Target, a hydrogenase maturation protease from unclassified Elusimicrobiota: MNKNIVVIGAGNILLSDEGIGVHIVEELKKYESEFSGVCNISFFDTGTSYFGDMLPHNPKVNKLIIIDAVKSGQRPGDVYKLDGYKFLSSVPRSLNKLSFHDDSLLDSLKMAEFSGKLPENIVIIGIEPEKIEPGMNISKILEDKFQDYINIVVSEIKN

Starting design, a 64-residue minibinder: QEVEYRFLFRIKFESEEEAKEFIERLEKHKDVEKEGPKIYKYEDYLFIFVKEGDEYYVEVFKEQ

Predicted starting complex, target first:
């Protein structure tokens, strides 16, 4: 009955806003029990590591949500939702055109696909950074919007 | 002429069978080339299959 959902926070917490996905997931972990009866959910901080190891073959994952920083030249703090399979199909553009902060997300998605671990439903939530520089804290712009990001991810979990 | 590779990550397998299934998927892919024992190339990726004791991994590298 309940969907099995995995939420991945990606990015480097040592580089200010690049850690936003990790910070969001770490906050959501505090409320994991509030999803009981709605879905079976797991939150993982993968940083810059391969997230596919967090996708068990059994039970099957129904939905994968990946949260990461995206540099696209838009306004700092802006949020993007992307279909993960459409992102995979744009590999040449992603590798040669800056659309996400680092290419490790694409690499991880490709390897998870090779492993046969990708669920049918993959959503990438990208957040435009203000600052990418050495530091453990997110920028004030992202901090001020942090609850909005939490609400967006919660809405996606329930979608 | 020398191609430089950087290490990306390692994929950990729970068993030898899972590792063999991964290799089979690589070998069935029309664009994958076997470069040597336990070594496969796909686009700008290099895969090196490694066994350490009872554990099975593939190390994934990317051309620079």
């Amino acid at each position: 009955m309940n969907k099995n959902i995995v939420v991945i926070g990606a990015g480097n917490i040592l580089l200010s806003d690049e850690g936003i996905g990790v910070h969001i997931v770490e906050e959501l972990k505090k409320y994991e029990s509030e999803f009981s009866g709605v879905c079976n959910i797991s939150f993982f901080d993968t940083g810059t590591s391969y997230f596919g190891d967090m996708l068990p073959h059994n039970p099957k994952v129904n939905k994968l949500i990946i949260i990461d920083a995206v540099k696209s030249g838009q306004r700092p703090g802006d949020v993007y939702k992307l279909d993960g399979y459409k992102f995979l199909s744009s590999v040449p553009r992603s590798l040669n055109k800056l659309s996400f902060h680092d290419d490790s997300l694409l690499d991880s998605l490709k390897m998870a696909e090779f492993s046969g671990k990708l669920p049918e439903n993959i959503v990438i939530i990208g957040i435009e950074p203000e600052k990418i520089e050495p530091g453990m804290n997110i920028s004030k712009i992202l901090e001020d919007k942090f609850q909005d990001y939490i609400n967006i991810v919660v809405s996606e979990i329930k979608n | 002429q020398e191609v430089e590779y950087r290490f990306l990550f390692r994929i950990k397998f729970e068993s030898e069978e899972e590792a063999k299934e991964f290799i089979e998927r690589l070998e069935k892919h029309k664009d994958v080339e076997k470069e040597g024992p336990k070594i496969y190339k796909y686009e700008d990726y290099l895969f090196i299959f490694v066994k350490e004791g009872d554990e099975y991994y593939v190390e994934v590298f990317k051309e620079q």

The site centres on a helical stretch of the target, where charged Asp107 and Lys110 lie beside hydrophobic Met111 and Phe114, with loop residues Tyr50 and His57 nearby. The binder meets it with strands, loops and its first helix. Every structure and effect here is computed by a structure prediction model, and none is measured.

## Candidate 1

Problem: Binder Tyr45, on strand 4, hydrogen-bonds to target Asp107 and rests against Asp107, Lys110 and Met111. How does Tyr45 to Met change affinity?

Solution: It probably lowers it. No reliable pose emerges, perhaps because methionine offers neither the ring nor the hydroxyl.

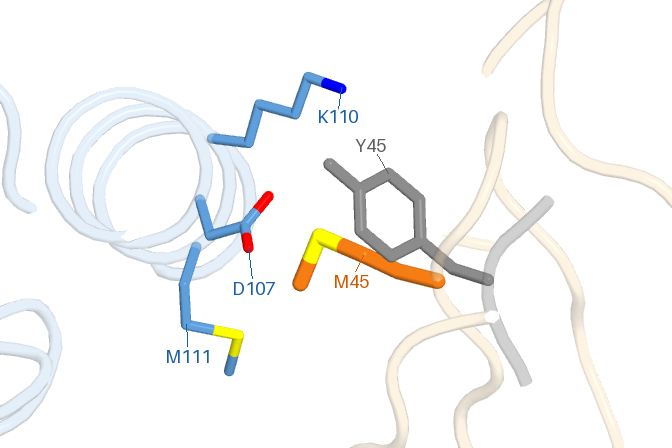
Tyr45 to Met beside target Asp107, Lys110 and Met111, with the old side chain gray, the new orange and target residues blue. Throughout, dashed lines are the polar contacts of just the one model drawn; some don't hold up in repeat predictions, and the text doesn't count them.

## Candidate 2

Problem: Binder Arg25, on helix 1, touches target Phe114 and Ser115 and hydrogen-bonds to their backbone. Does Arg25 to Asn improve binding, or is it a liability?

Solution: It improves predicted binding and becomes the current lead. Asn25 keeps both interactions with Phe114 only, while binder Glu21 gains a hydrogen bond to target His57 and binder Val32 meets Phe114. The shorter side chain may let its neighbours settle closer.

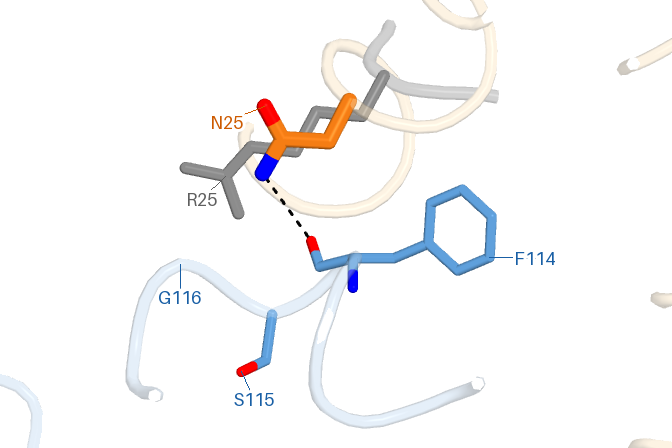
Arg25 to Asn beside target Phe114, Ser115 and Gly116.

## Candidate 3

Problem: Binder Glu35, on strand 2, has no lasting target contact. Is binding lower or higher after Glu35 to Leu?

Solution: Lower than the current lead's, the model predicts. Leucine finds no partner either, so the contacts leave this unexplained.

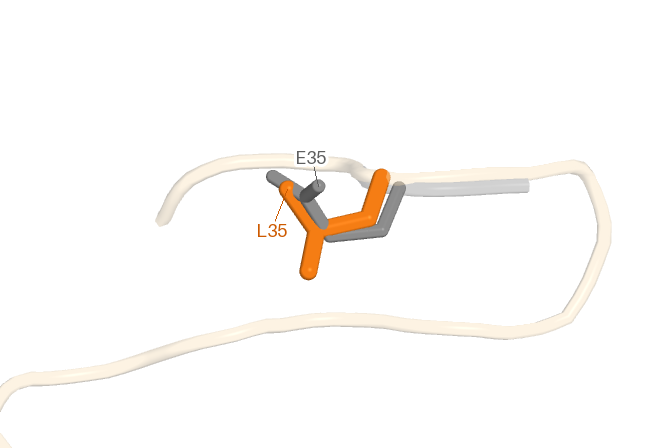
Glu35 to Leu, with no target residue close enough to draw.

## Candidate 4

Problem: Binder Glu55, on strand 5, also lacks a steady target partner. In brief, what is the expected effect of Glu55 to Thr?

Solution: Essentially none is expected, and the mutation is not kept. Threonine likewise stays out of the interface.

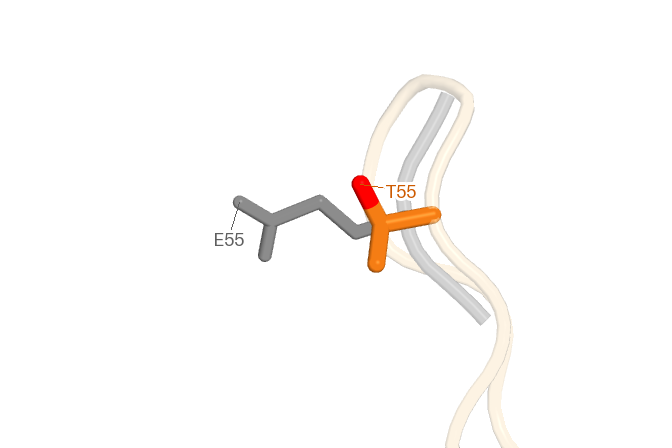
Glu55 to Thr, with no target residue nearby.

## Candidate 5

Problem: Back to binder Tyr45, with its hold on target Asp107, Lys110 and Met111. Tyr45 to Val: good idea or bad?

Solution: Bad; predicted binding drops sharply, and the binder cannot be placed with confidence. Valine is presumably too short to span those residues, and its side chain cannot hydrogen-bond.

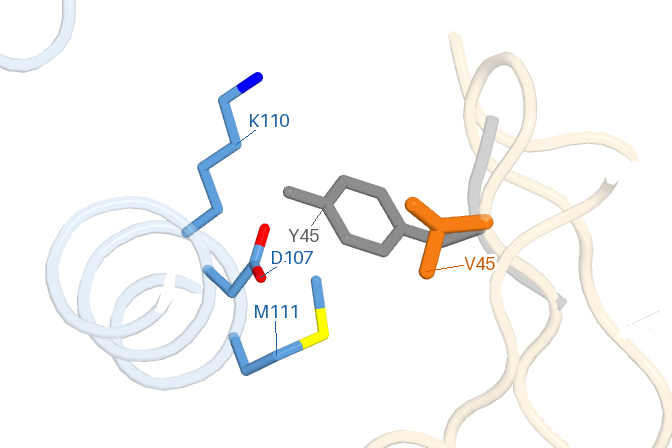
Tyr45 to Val, laid onto the earlier pose, beside target Asp107, Lys110 and Met111.

## Candidate 6

Problem: Binder Phe9, on strand 1, lies against target Tyr50, Asp107 and Met111, while the binder's helix residues Asn25 and Leu26 meet target Phe114. How do Phe9 to Ser, Asn25 to Tyr and Leu26 to Trp change affinity?

Solution: They probably lower it greatly, and the pose is uncertain. Losing a ring at one patch and crowding the other could both contribute.

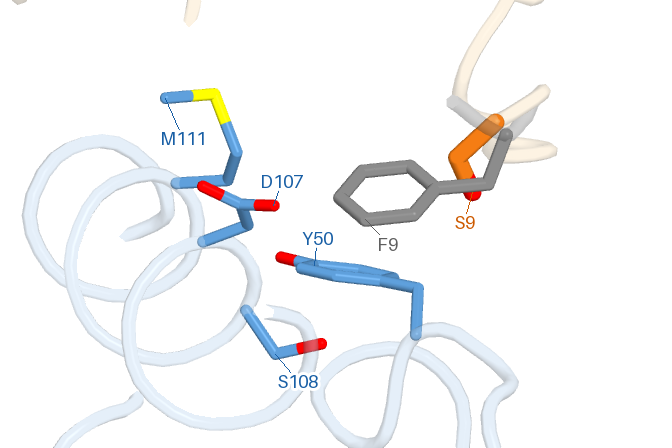
Phe9 to Ser, laid onto the earlier pose, beside target Tyr50, Asp107, Ser108 and Met111.

## Candidate 7

Problem: Binder Arg10 (strand 1) and Lys12 (loop) graze target Asp53, and binder Glu18 (helix 1) rests on target His57. Do Arg10 to Asn, Lys12 to Glu and Glu18 to Gln help, or are they a liability?

Solution: They are a predicted liability. Asn10 brushes target Tyr50 and Asp53, Gln18 stays on His57, and Glu12 forms a backbone hydrogen bond to Asp53. However, Glu12 brings like charges together and binder Glu21 loses its His57 bond, either of which might outweigh that gain.

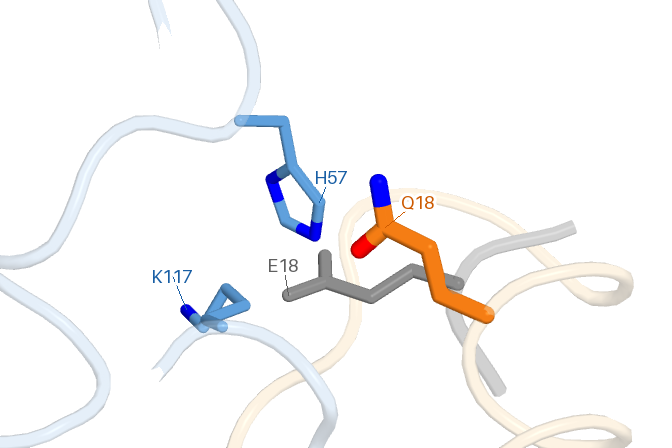
Glu18 to Gln beside target His57 and Lys117.

## Candidate 8

Problem: Binder Glu14, in a loop, has no steady target contact, and binder Phe47, on strand 4, presses on target Met111. Is binding lower or higher after Glu14 to Ala and Phe47 to Ile?

Solution: Higher, as modelled, and this becomes the current lead. Ala14 stays unengaged, Ile47 still meets Met111, and binder Glu43 now nestles against target Lys110. Isoleucine may fit more comfortably, though neither mutation is tested alone.

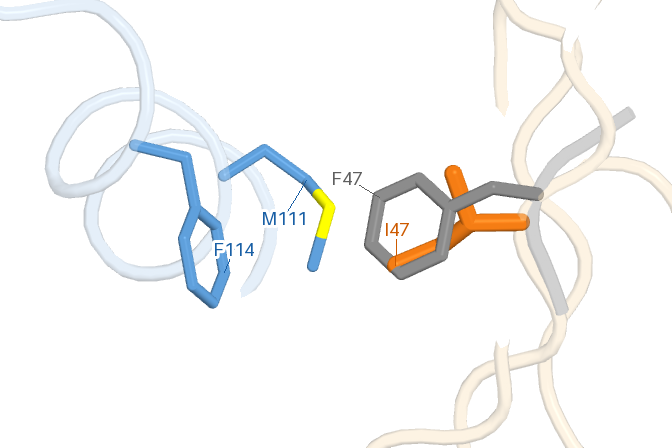
Phe47 to Ile beside target Met111 and Phe114.

## Candidate 9

Problem: Binder Leu8 (strand 1), Phe9 and Tyr45 all touch target Asp107, and both rings reach target Met111. What should we expect from Leu8 to Phe, Phe9 to Asn and Tyr45 to Phe?

Solution: Greatly diminished binding is expected, with no dependable pose. The missing ring at 9 and hydroxyl at 45 are plausible causes, but the three effects cannot be separated.

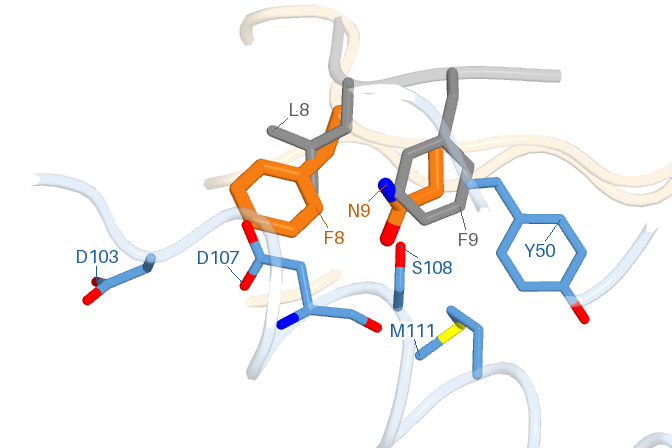
Phe9 to Asn and Leu8 to Phe, laid onto the earlier pose, near target Tyr50, Asp107 and Met111.

## Candidate 10

Problem: Binder Leu8 touches target Asp107, binder Glu21 (helix 1) hydrogen-bonds to target His57, and binder Glu43 (loop) salt-bridges target Lys110. Leu8 to Ile, Glu21 to Gln and Glu43 to Gln: good idea or bad?

Solution: Bad; computed binding falls steeply and the pose is unresolved. Each mutation looks mild, but glutamine cannot keep the salt bridge, which may matter.

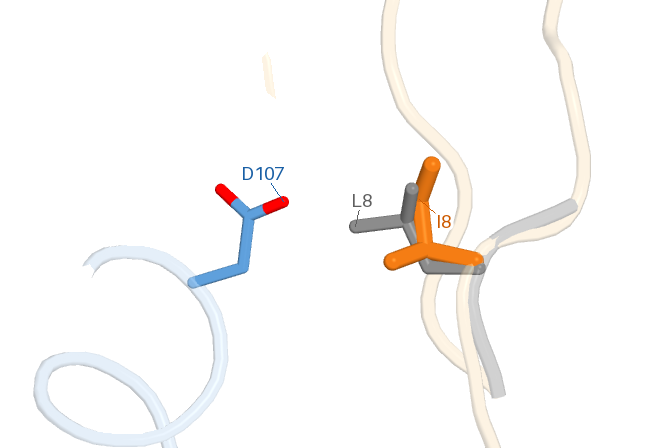
Leu8 to Ile, laid onto the earlier pose, beside target Asp107.

## Candidate 11

Problem: Binder Lys12 only skims target Asp53. How does Lys12 to Met change affinity?

Solution: It probably leaves it unchanged, and the current lead stands. Methionine skims Asp53 too, suggesting that the positive charge adds little.

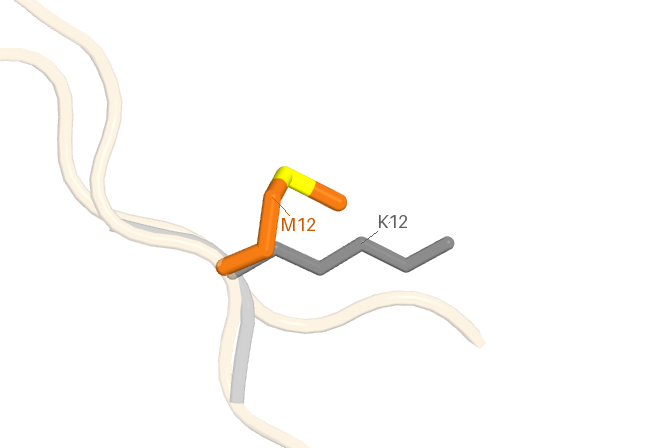
Lys12 to Met, with no target residue close enough to draw.

## Candidate 12

Problem: Binder Lys12 grazes target Asp53, and binder Glu21 bonds to target His57. Do Lys12 to Glu and Glu21 to Asp improve binding, or are they a liability?

Solution: They are a large predicted liability. Glu12 has no stable contact, Asp21 merely brushes target Phe114, and binder Lys62 loses a salt bridge to target Asp103. Aspartate may be too short for His57, and an acid at 12 may be unwelcome near Asp53.

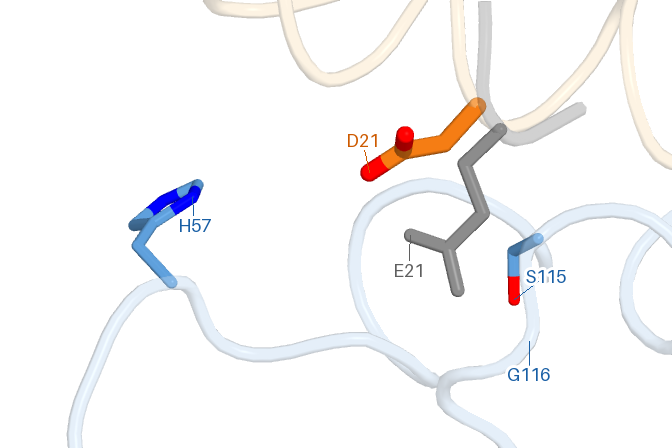
Glu21 to Asp beside target His57, Ser115 and Gly116.

## Candidate 13

Problem: Binder Glu43 pairs with target Lys110, and binder Tyr45 hydrogen-bonds to target Asp107. Is binding lower or higher after Glu43 to Gln and Tyr45 to Trp?

Solution: Far lower, by prediction, with no trustworthy pose. The charge pair is gone, and tryptophan may be too bulky to stand in for tyrosine.

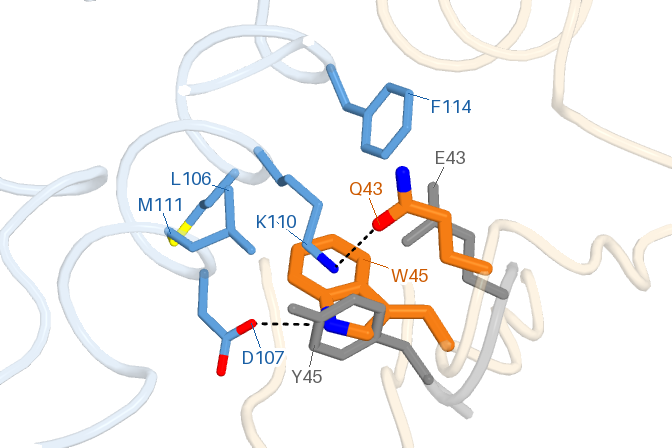
Tyr45 to Trp and Glu43 to Gln near target Asp107, Lys110 and Met111.

## Candidate 14

Problem: Binder Glu21 bonds to target His57, while binder Ala19 (helix 1) and Ile39 (strand 3) lack steady target contacts. What is the expected effect of Ala19 to Lys, Glu21 to Ile and Ile39 to Thr?

Solution: Enhanced binding is expected, and all three join the current lead. Lys19 and Thr39 remain unengaged, and Ile21 lightly touches target His57, Phe114, Ser115 and Gly116. Binder Lys12 gains a backbone hydrogen bond to target Asp53 and binder Glu18 a salt bridge to target Lys117, while binder Glu43 loses its packing against target Lys110. A small repositioning may more than repay the lost His57 bond.

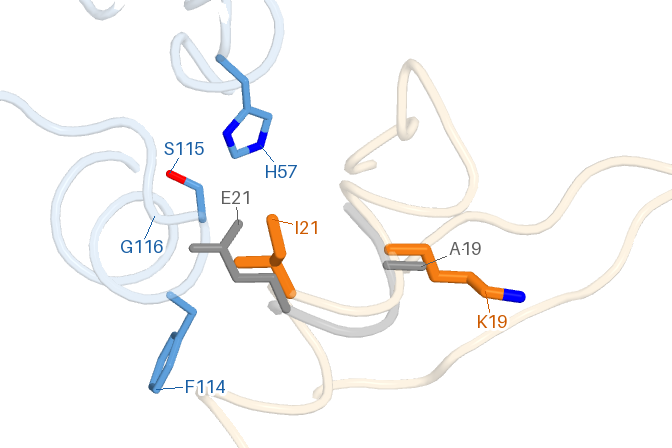
Glu21 to Ile and Ala19 to Lys, with target His57, Phe114, Ser115 and Gly116.

## Candidate 15

Problem: Binder Phe9 covers target Tyr50, Asp107, Ser108 and Met111, and binder loop residues Glu43 and Asp44 salt-bridge target Lys110 and Arg93, respectively. Phe9 to Lys, Glu43 to Arg and Asp44 to Val: good idea or bad?

Solution: Bad; modelled binding plunges, and no clear pose appears. Likely reasons are a charge replacing a hydrophobic ring and the removal of both acids.

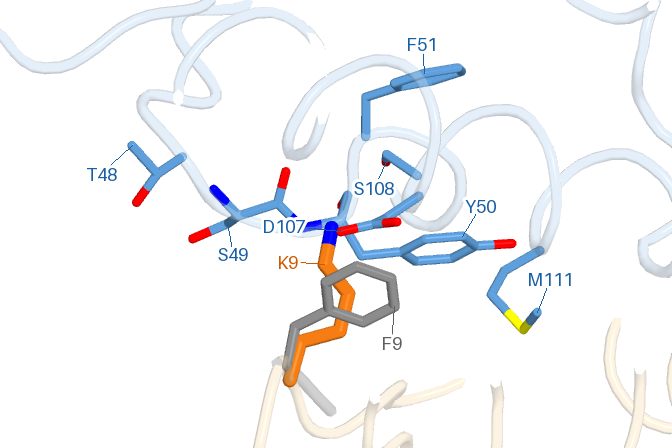
Phe9 to Lys, laid onto the earlier pose, near target Tyr50, Asp107 and Met111.

## Candidate 16

Problem: Binder Phe22 (helix 1) leans on target Phe114 and Ser115, binder Asp44 pairs with target Arg93, and binder Ile47 meets target Met111. How do Phe22 to Ala, Asp44 to Gln and Ile47 to Ala change affinity?

Solution: They probably lower it severely, leaving the pose in doubt. The alanines presumably hollow out the hydrophobic contact, while glutamine forfeits a charge pair.

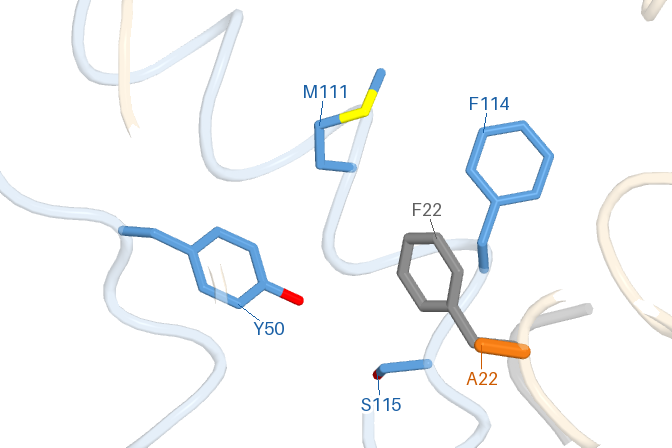
Phe22 to Ala, laid onto the earlier pose, near target Tyr50, Met111, Phe114 and Ser115.

## Candidate 17

Problem: Binder Phe7, on strand 1, makes no consistent target contact. Does Phe7 to Tyr improve binding, or is it a liability?

Solution: Neither; it is predicted to be neutral and is not kept. Tyr7 finds no partner, though binder Ile21 settles against target His57.

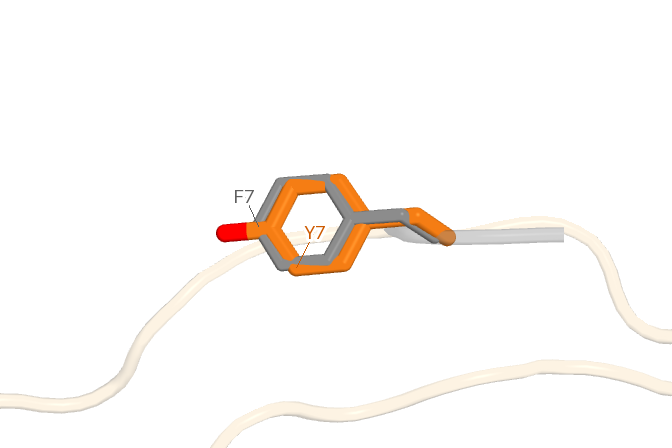
Phe7 to Tyr, with no target residue nearby.

## Candidate 18

Problem: Binder Val3 (loop) and Glu24 (helix 1) have no regular target partners. Is binding lower or higher after Val3 to Thr and Glu24 to Ser?

Solution: Neither; predicted binding is essentially the same, so the current lead stands. Binder Ile21 again settles on target His57, but both new residues stay outside the interface, which likely explains the indifference.

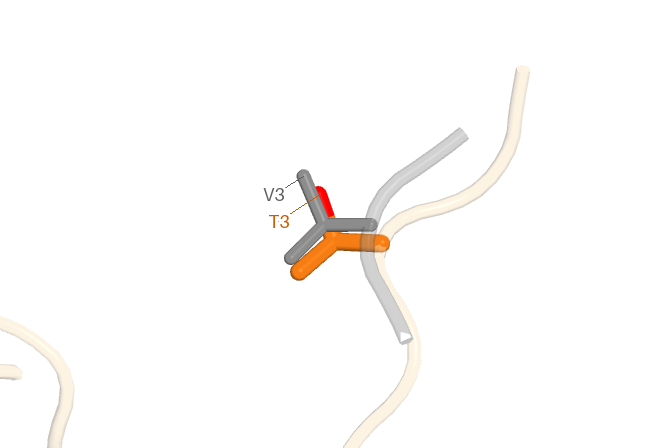
Val3 to Thr, with no target residue nearby.

## What the target wants

Candidate 14 is the best design overall, with far better predicted binding than the start. It carries Glu14 to Ala, Ala19 to Lys, Glu21 to Ile, Arg25 to Asn, Ile39 to Thr and Phe47 to Ile, and its interface is modelled with confidence.

Final sequence: QEVEYRFLFRIKFASEEEKKIFIENLEKHKDVEKEGPKTYKYEDYLIIFVKEGDEYYVEVFKEQ

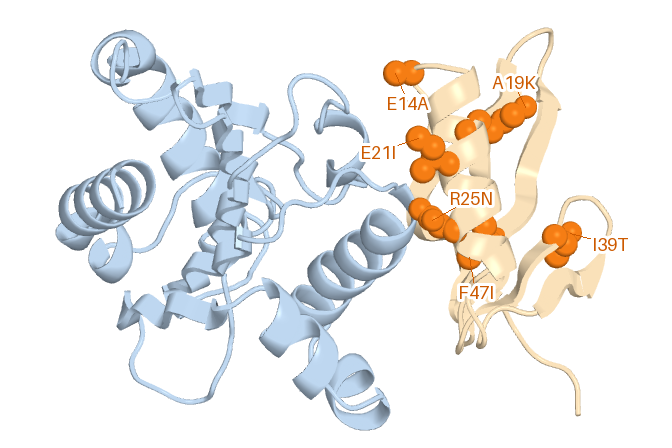
The final complex, with the target pale blue, the binder pale orange and side chains that differ from the start as orange spheres.

The predictions favor a hydrophobic centre: binder Phe9 and Ile11 on target Tyr50 and Met111, binder Ile47 and Val60 on Met111, and binder Phe22, Leu26, His29, Val32 and Tyr42 around target Phe114. Single mutations give the clearest lessons, favoring tyrosine at binder position 45, where it both packs and hydrogen-bonds, and asparagine over arginine at 25.

Around that centre they favor complementary charges, with binder Glu18, Glu43, Asp44 and Lys62 facing target Lys117, Lys110, Arg93 and Asp107, respectively. They argue against replacing binder Tyr45 and, on the weaker evidence of combined mutations, against polar residues at 9, an acid at 12, alanines at 22 and 47, and losing the acids at 43 and 44.